# Fitting a minibinder to ribonuclease VapC

Our starting design is a 75-residue helical minibinder that lays its first two helices against ribonuclease VapC from Actinomycetota.

Target: MTVFFDTNLLAYQFDDAEPTRQARARQVFLESASEAVVSTQVLLELHAVLTRKLGRSRAQARQVLDALELDVVPADASLVRRAARTADEHALSIFDAMVLEAAVLAGCSELWTEDLSHGSSLRGVRVVNPFRADGQ

Starting design: MSEEDLSEEAQRAMAALKVLEVELHRLAEEGDGEENRELYREYVEEAEEFMRKAAKDEEEYRLMVEIFKERLRSR

Backbone model:
């Protein structure tokens, strides 16, 4: 129903050097964006990837963020403190825990990411890696 | 003929394509090297395939493509 997109679901769309992942990220986005949620952390990370890794200007990165018409979960100190507890309890990085807790706060059933184990469930959210090849 | 004439599925598809349109504008701005022209053509084909899947029929598909190409020209 509602899905959370981690940063790479957006970032690969802009990575001309990774055509297989780019095409898959575009497909997923085009098919699912109306049901998708991201967080302020995801938007900040995307801006960093665009300008620092993918060579985009600040104006181009702004245009990308403006074109993203997604629901956004705001981050605050309460979310950070909850994520710190989750990181401790589940042996996650604080950044992975922040993504997970943002998905929980938004009521997402799935978190789409490369960074956690596909098929696992954490905090009632199922982890989906859409970049897995079938039969691998 | 305008986006208001599109089905809701087609309208959602046109909204989602805005991100790809930013990339098409970037490729057009970065010059006319062969690699950029090839990527531009490939990305337009991806957009057209997506629009065809979202369109309820051939008439709606042609309207979507017309709107998409007009948005590319106006930037």

On binder helix 1, V19 sits among the target's F14, F29, A67 and L68, while E23 and R26 form salt bridges with target R56 and D16, respectively. Helix 2 brings F50 to target L30 and E46 to target R26.

All structures and binding effects here come from computation, not measurement. Each round mutates the best design so far, which we call the reference.

## The periphery and the surface around target F14

Binder E42, on helix 2, and S74, on helix 3, have no lasting contact with the target. If we introduce E42R and S74A, should we expect an improvement? No, we expect no meaningful change, so the reference stands. R42 only grazes target P19 and A74 stays clear, probably leaving both too remote to matter.

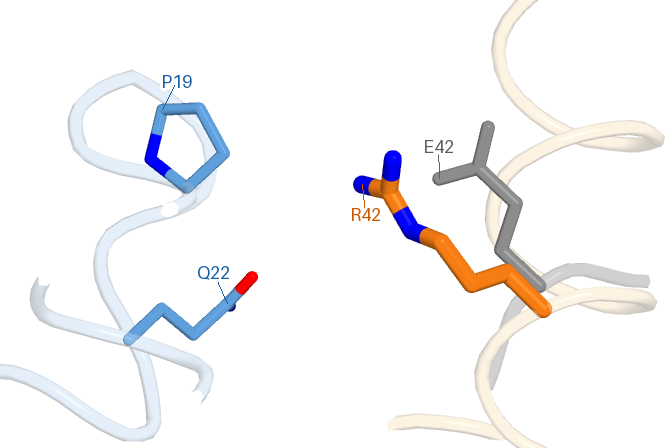
E42R with target P19 and Q22, showing the old side chain in gray, the new one in orange and target residues in blue. Dashes in these pictures mark polar contacts in a single prediction; a bond that most other predictions lack is treated as absent in the text.

Binder E23 rests on target F14 and pairs with target R56, while binder F50 leans on target L30. If we can afford only improvements, does E23F with F50A qualify? It doesn't; predicted binding falls sharply. The variant cannot be placed reliably, so we have no new contacts to read. Losing a salt bridge and a broad nonpolar contact together may be too much.

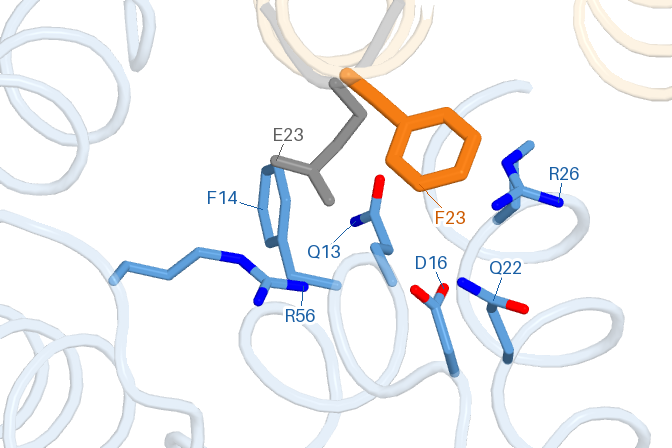
E23F with target F14, D16, R26 and R56.

Binder V19 occupies the nonpolar patch by target F14 and F29, whereas E21 has no regular partner. Is V19P with E21V harmful or helpful? It is predicted to be very harmful, and no dependable binding arrangement emerges. Proline and valine both favor helices less than glutamate does, but this round cannot tell us which mutation matters, or why.

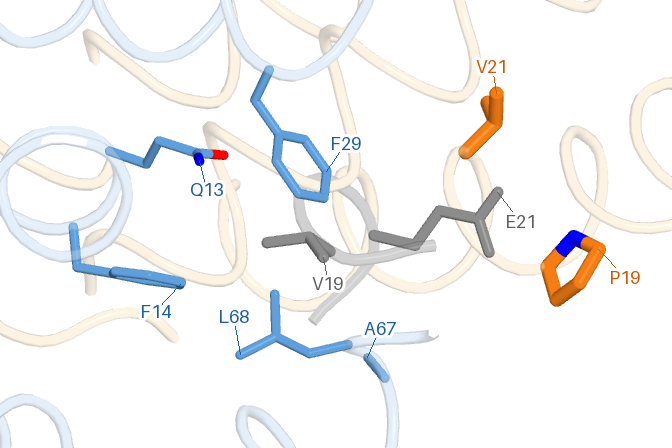
V19P and E21V, laid onto the earlier design's pose, with target F14, F29, A67 and L68.

## The polar surface around target D16 and R56

Binder E23 pairs with target R56 but also lies near the like-charged target D16, and binder E30 just brushes target Q60. What do E23Q and E30W do to complex formation? It is predicted to be disfavored. Q23 keeps the F14 contact and hydrogen-bonds to the backbone of target Q13, while W30 hardly reaches D16. The salt bridge goes, as does binder Y43's hydrogen bond to D16, apparently with too little in return.

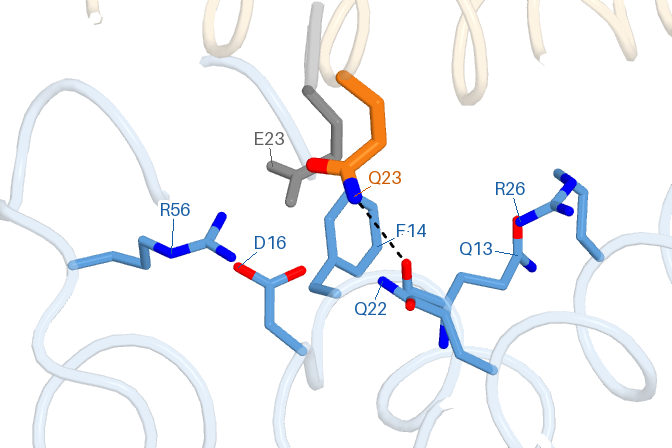
E23Q with target Q13, F14, D16 and R56.

Binder E23 and R26 hold the salt bridges to target R56 and D16. Does binding go up, go down or stay flat with E23M and R26W? It stays about flat in the prediction, and we keep the reference. M23 retains the F14 contact. W26 spreads over target F14, R56, Q60 and V64 and hydrogen-bonds to Q63, while binder E30 now pairs with R56. These gains plausibly offset the lost bridges, which suggests that neither is indispensable.

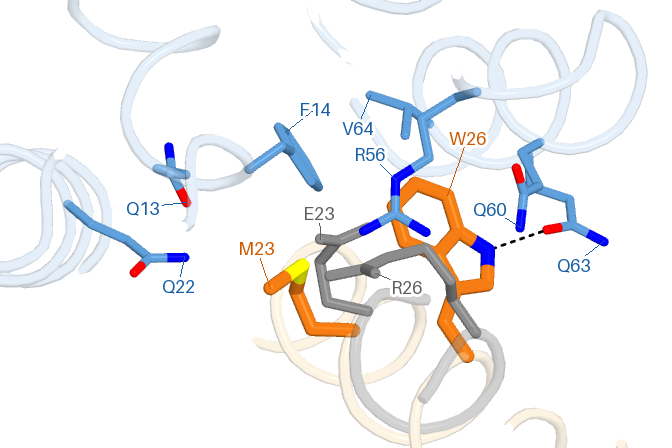
R26W and E23M with target F14, R56, Q60, Q63 and V64.

Binder L20 lies against target R26, and binder E23 attracts target R56. How do L20A and E23R alter the interaction? The modelled interaction is greatly diminished. A20 loses touch with the target. R23 meets target F14 and hydrogen-bonds to Q13, but brings its positive charge close to target R26. Repulsion and lost packing probably both contribute.

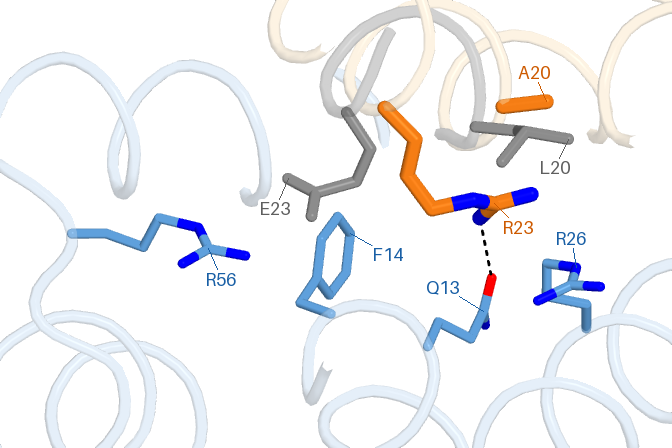
E23R and L20A with target Q13, F14, R26 and R56.

Binder R12 touches target S34, while binder Y43 hydrogen-bonds to target D16 and Q22 and rests on target R26. Should we expect R12K with Y43D to improve the binder? No, we expect a decline. K12 still touches S34. D43 forms a salt bridge with target R26, but binder E46 loses its own. We seem to have moved a bridge while giving up the tyrosine's hydrogen bonds.

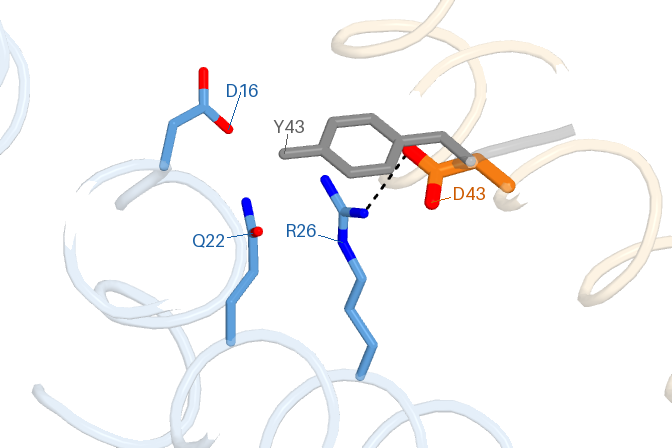
Y43D with target D16, Q22 and R26.

## Helix 1 and the edge near target L30 and E31

Binder V19 nestles among target F14, F29, A67 and L68, and A54, on helix 2, has no stable contact. Does V19P with A54K earn a place on a budget reserved for improvements? It does; predicted binding goes up, and both mutations enter the new reference. P19 keeps the valine's partners, and K54 forms a salt bridge with target E31, as does neighboring binder K53. The added charge pairing is a plausible cause, though untested alone. Proline here evidently need not cause the earlier failure seen alongside E21V.

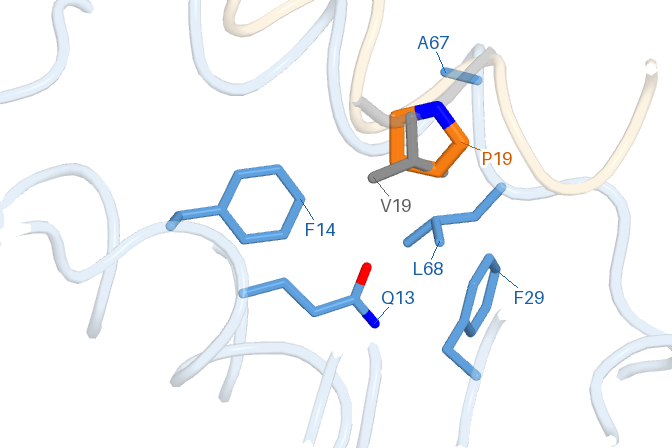
V19P with target F14, F29, A67 and L68.

Binder E23 still meets target F14 and R56, and binder E30 skims target Q60. Would E23H with E30A help or harm? The prediction is severe harm, with no trustworthy placement on the target. Removing both acids may leave R56 without a partner, since E30 stood in when E23 became methionine, but we have no contacts to confirm that.

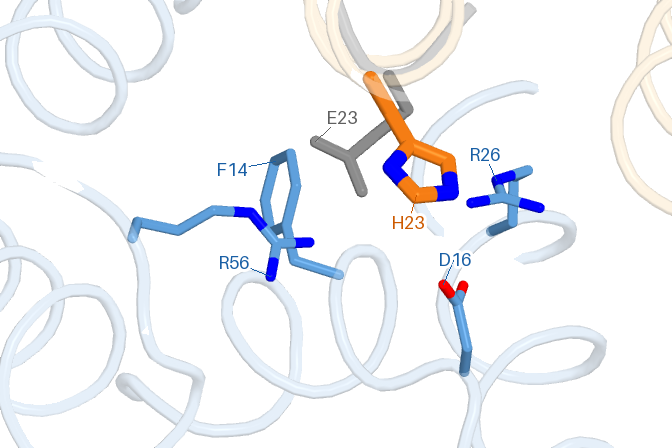
E23H, laid onto the earlier design's pose, with target F14, D16, R26 and R56.

Binder R26 pairs with target D16 and lies along R56, while binder F50 covers target L30. What would you predict for complex formation with R26L and F50G? It is predicted to be strongly disfavored. L26 still touches R56 but cannot pair with D16, and G50 scarcely reaches L30. Binder P19, E23 and L39 also lose contacts, suggesting that the whole interface loosens.

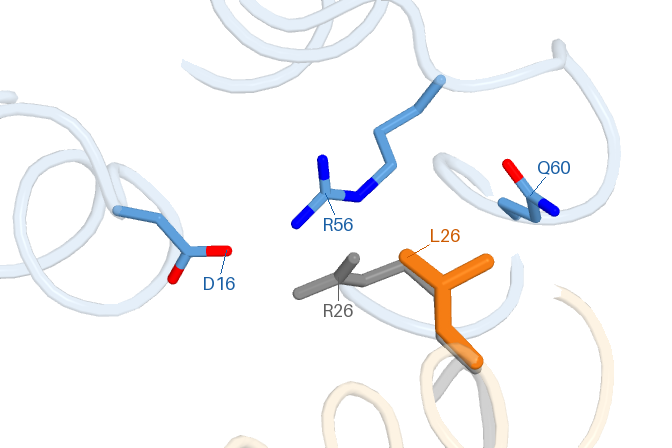
R26L with target D16, R56 and Q60.

Binder L17 touches target L30, and binder L20 touches target R26. Up, down or flat for L17W with L20V? Far down, by prediction. Both new side chains keep those partners, and although binder P19 loses target F29, other contacts appear. The contacts do not explain so large a drop.

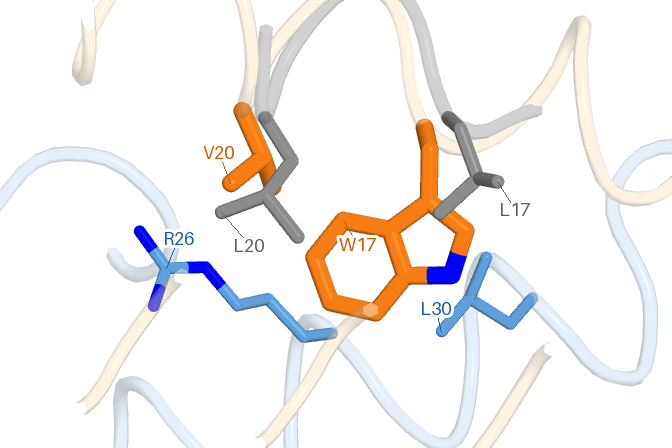
L17W and L20V with target R26 and L30.

Binder R12 reaches target S34, and binder R26 reaches target D16 and R56. What happens to the interaction with R12S and R26S? It is predicted to be diminished. The serines only brush target S34 and Q60, respectively, and binder P19 loses target F14 and L68. Serine is probably too short to replace either the arginines' packing or the bridge to D16.

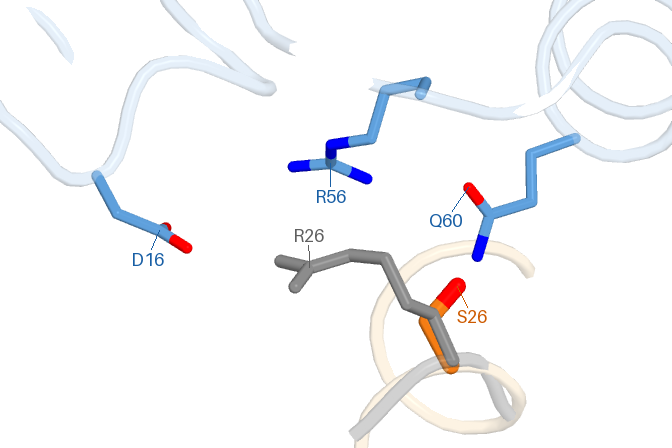
R26S with target D16, R56 and Q60.

Binder A16 sits against target L30, and binder K54 pairs with target E31. If we introduce A16K and K54G, should binding improve? No, we expect a steep decline, and the variant finds no convincing position. Lysine may crowd a space suited to alanine, while glycine gives up the salt bridge and may weaken helix 2.

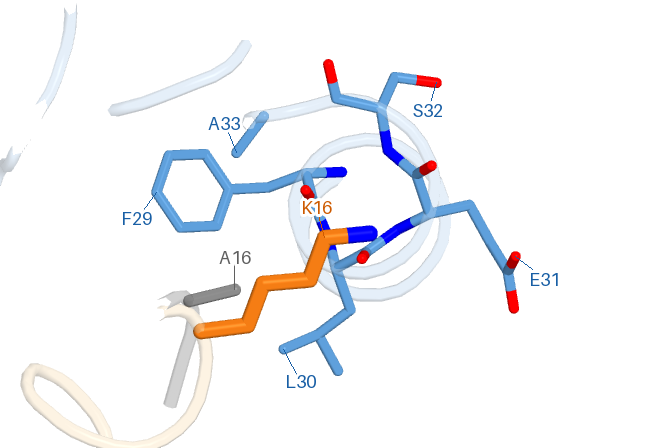
A16K, laid onto the earlier design's pose, with target F29, L30 and E31.

## Helix 2 and its neighbors on helix 1

Binder L39 touches target D16, and binder F50 touches target L30. If only improvements are worth making, does L39V with F50I qualify? It doesn't; computed binding goes down. V39 nearly loses D16. I50 keeps L30, but binder L17 loses it, and binder P19 parts from target A67 and L68. These smaller, branched side chains may seat the helices differently.

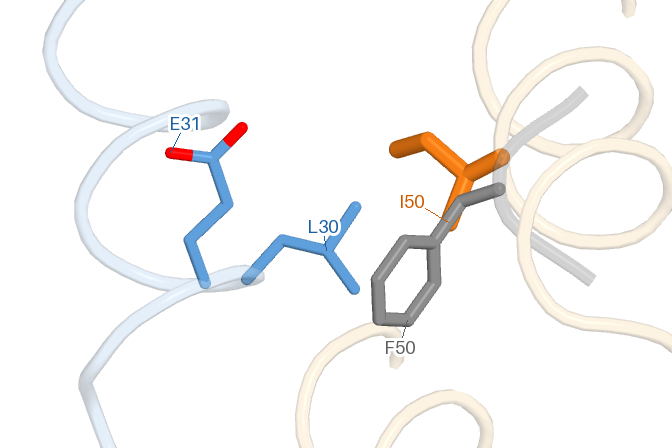
F50I with target L30 and E31.

Binder E23 pairs with target R56, and binder R26 with target D16. Are E23Y and R26D helpful or harmful together? They are predicted to be harmful. The partners swap: Y23 hydrogen-bonds to D16 while touching target F14, and D26 bridges to R56. Yet binder P19 loses target F14 and L68, and binder E30 comes near the like-charged D16. Matching polar partners seems insufficient when the surrounding fit suffers.

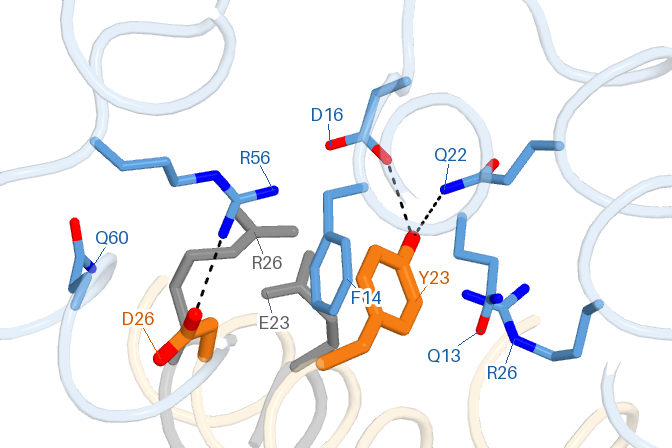
E23Y and R26D with target F14, D16 and R56.

Binder A16 meets target L30, and binder Y43 hydrogen-bonds to target D16 and Q22. How will complex formation respond to A16G with Y43E? It is predicted to be disfavored. G16 makes only glancing contact with target F29 and L30. E43 pairs with target R26 but lies near the negative D16, and binder E46 and K53 lose their bridges. As with aspartate, an acid at 43 appears to displace E46's bridge instead of adding to it.

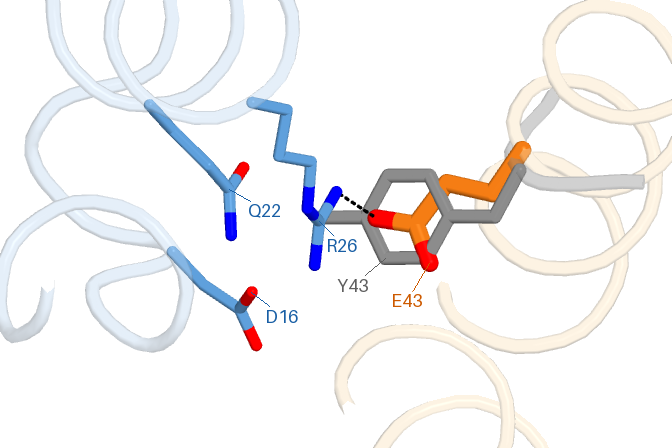
Y43E with target D16, Q22 and R26.

Binder E38 has no persistent target contact, and binder F50 rests on target L30. Does E38R with F50H send binding up, down or nowhere? Up, by prediction, and both mutations join the reference. R38 stays clear of the target, while H50 keeps the L30 contact. A more polar ring may suit this edge near target E31, but the contacts reveal no clear cause, and neither mutation can claim the credit alone.

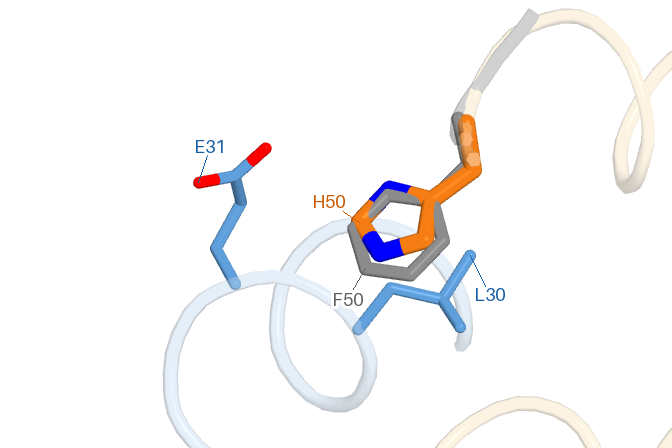
F50H with target L30 and E31.

Binder L20 rests on target R26, and binder V22 on target Q63. How do L20W and V22S change the interaction? It is predicted to be greatly diminished. W20 touches target R26 and L30 and hydrogen-bonds to Q13, while S22 only skims Q63 and V64. Binder Y43 trades its hydrogen bonds with target D16 and Q22 for ones with target R26 and the Q13 backbone. The bulky tryptophan may disturb this network while serine thins the packing.

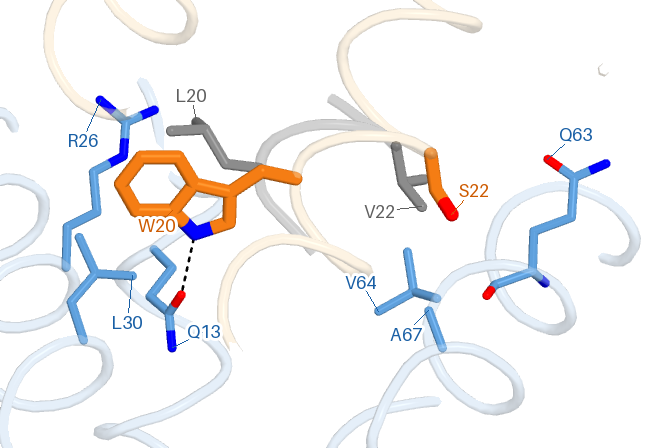
L20W and V22S with target Q13, R26, L30, Q63 and V64.

## What VapC wants from a binder

The best design carries V19P, E38R, F50H and A54K. Its interface is modelled with confidence, and it is predicted to bind better than the start.

Final design: MSEEDLSEEAQRAMAALKPLEVELHRLAEEGDGEENRRLYREYVEEAEEHMRKKAKDEEEYRLMVEIFKERLRSR

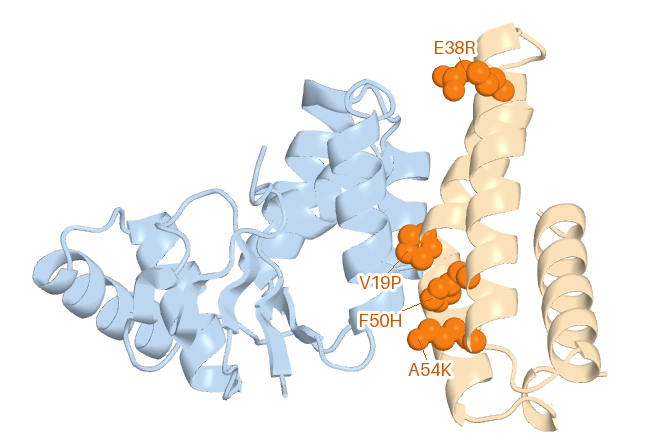
The whole final complex, with the target in pale blue, the binder in pale orange and side chains that differ from the start as orange spheres.

Because mutations came in pairs, lessons about single positions are inferences. The predictions favor a compact nonpolar residue at binder position 19, proline or valine, against target F14, F29, A67 and L68. Around it, they favor alanine at 16 and leucine at 17 beside target L30, leucine at 20 against target R26, and valine at 22 against target Q63. A ring at 50, histidine or phenylalanine, covers target L30.

On the polar side, they favor binder E23 and R26 opposite target R56 and D16, although methionine and tryptophan together do about as well. Binder Y43 supplies hydrogen bonds to target D16 and Q22, with binder L39 resting on D16. Salt bridges run from binder K18 to target E69, from E46 to target R26, and from K53 and K54 to target E31.

The predictions argue against an acid at binder position 43, arginine at 23, resizing the residues at 16 and 20, and shrinking those at 26 and 50. Above all, they favor new contacts that leave the existing fit intact.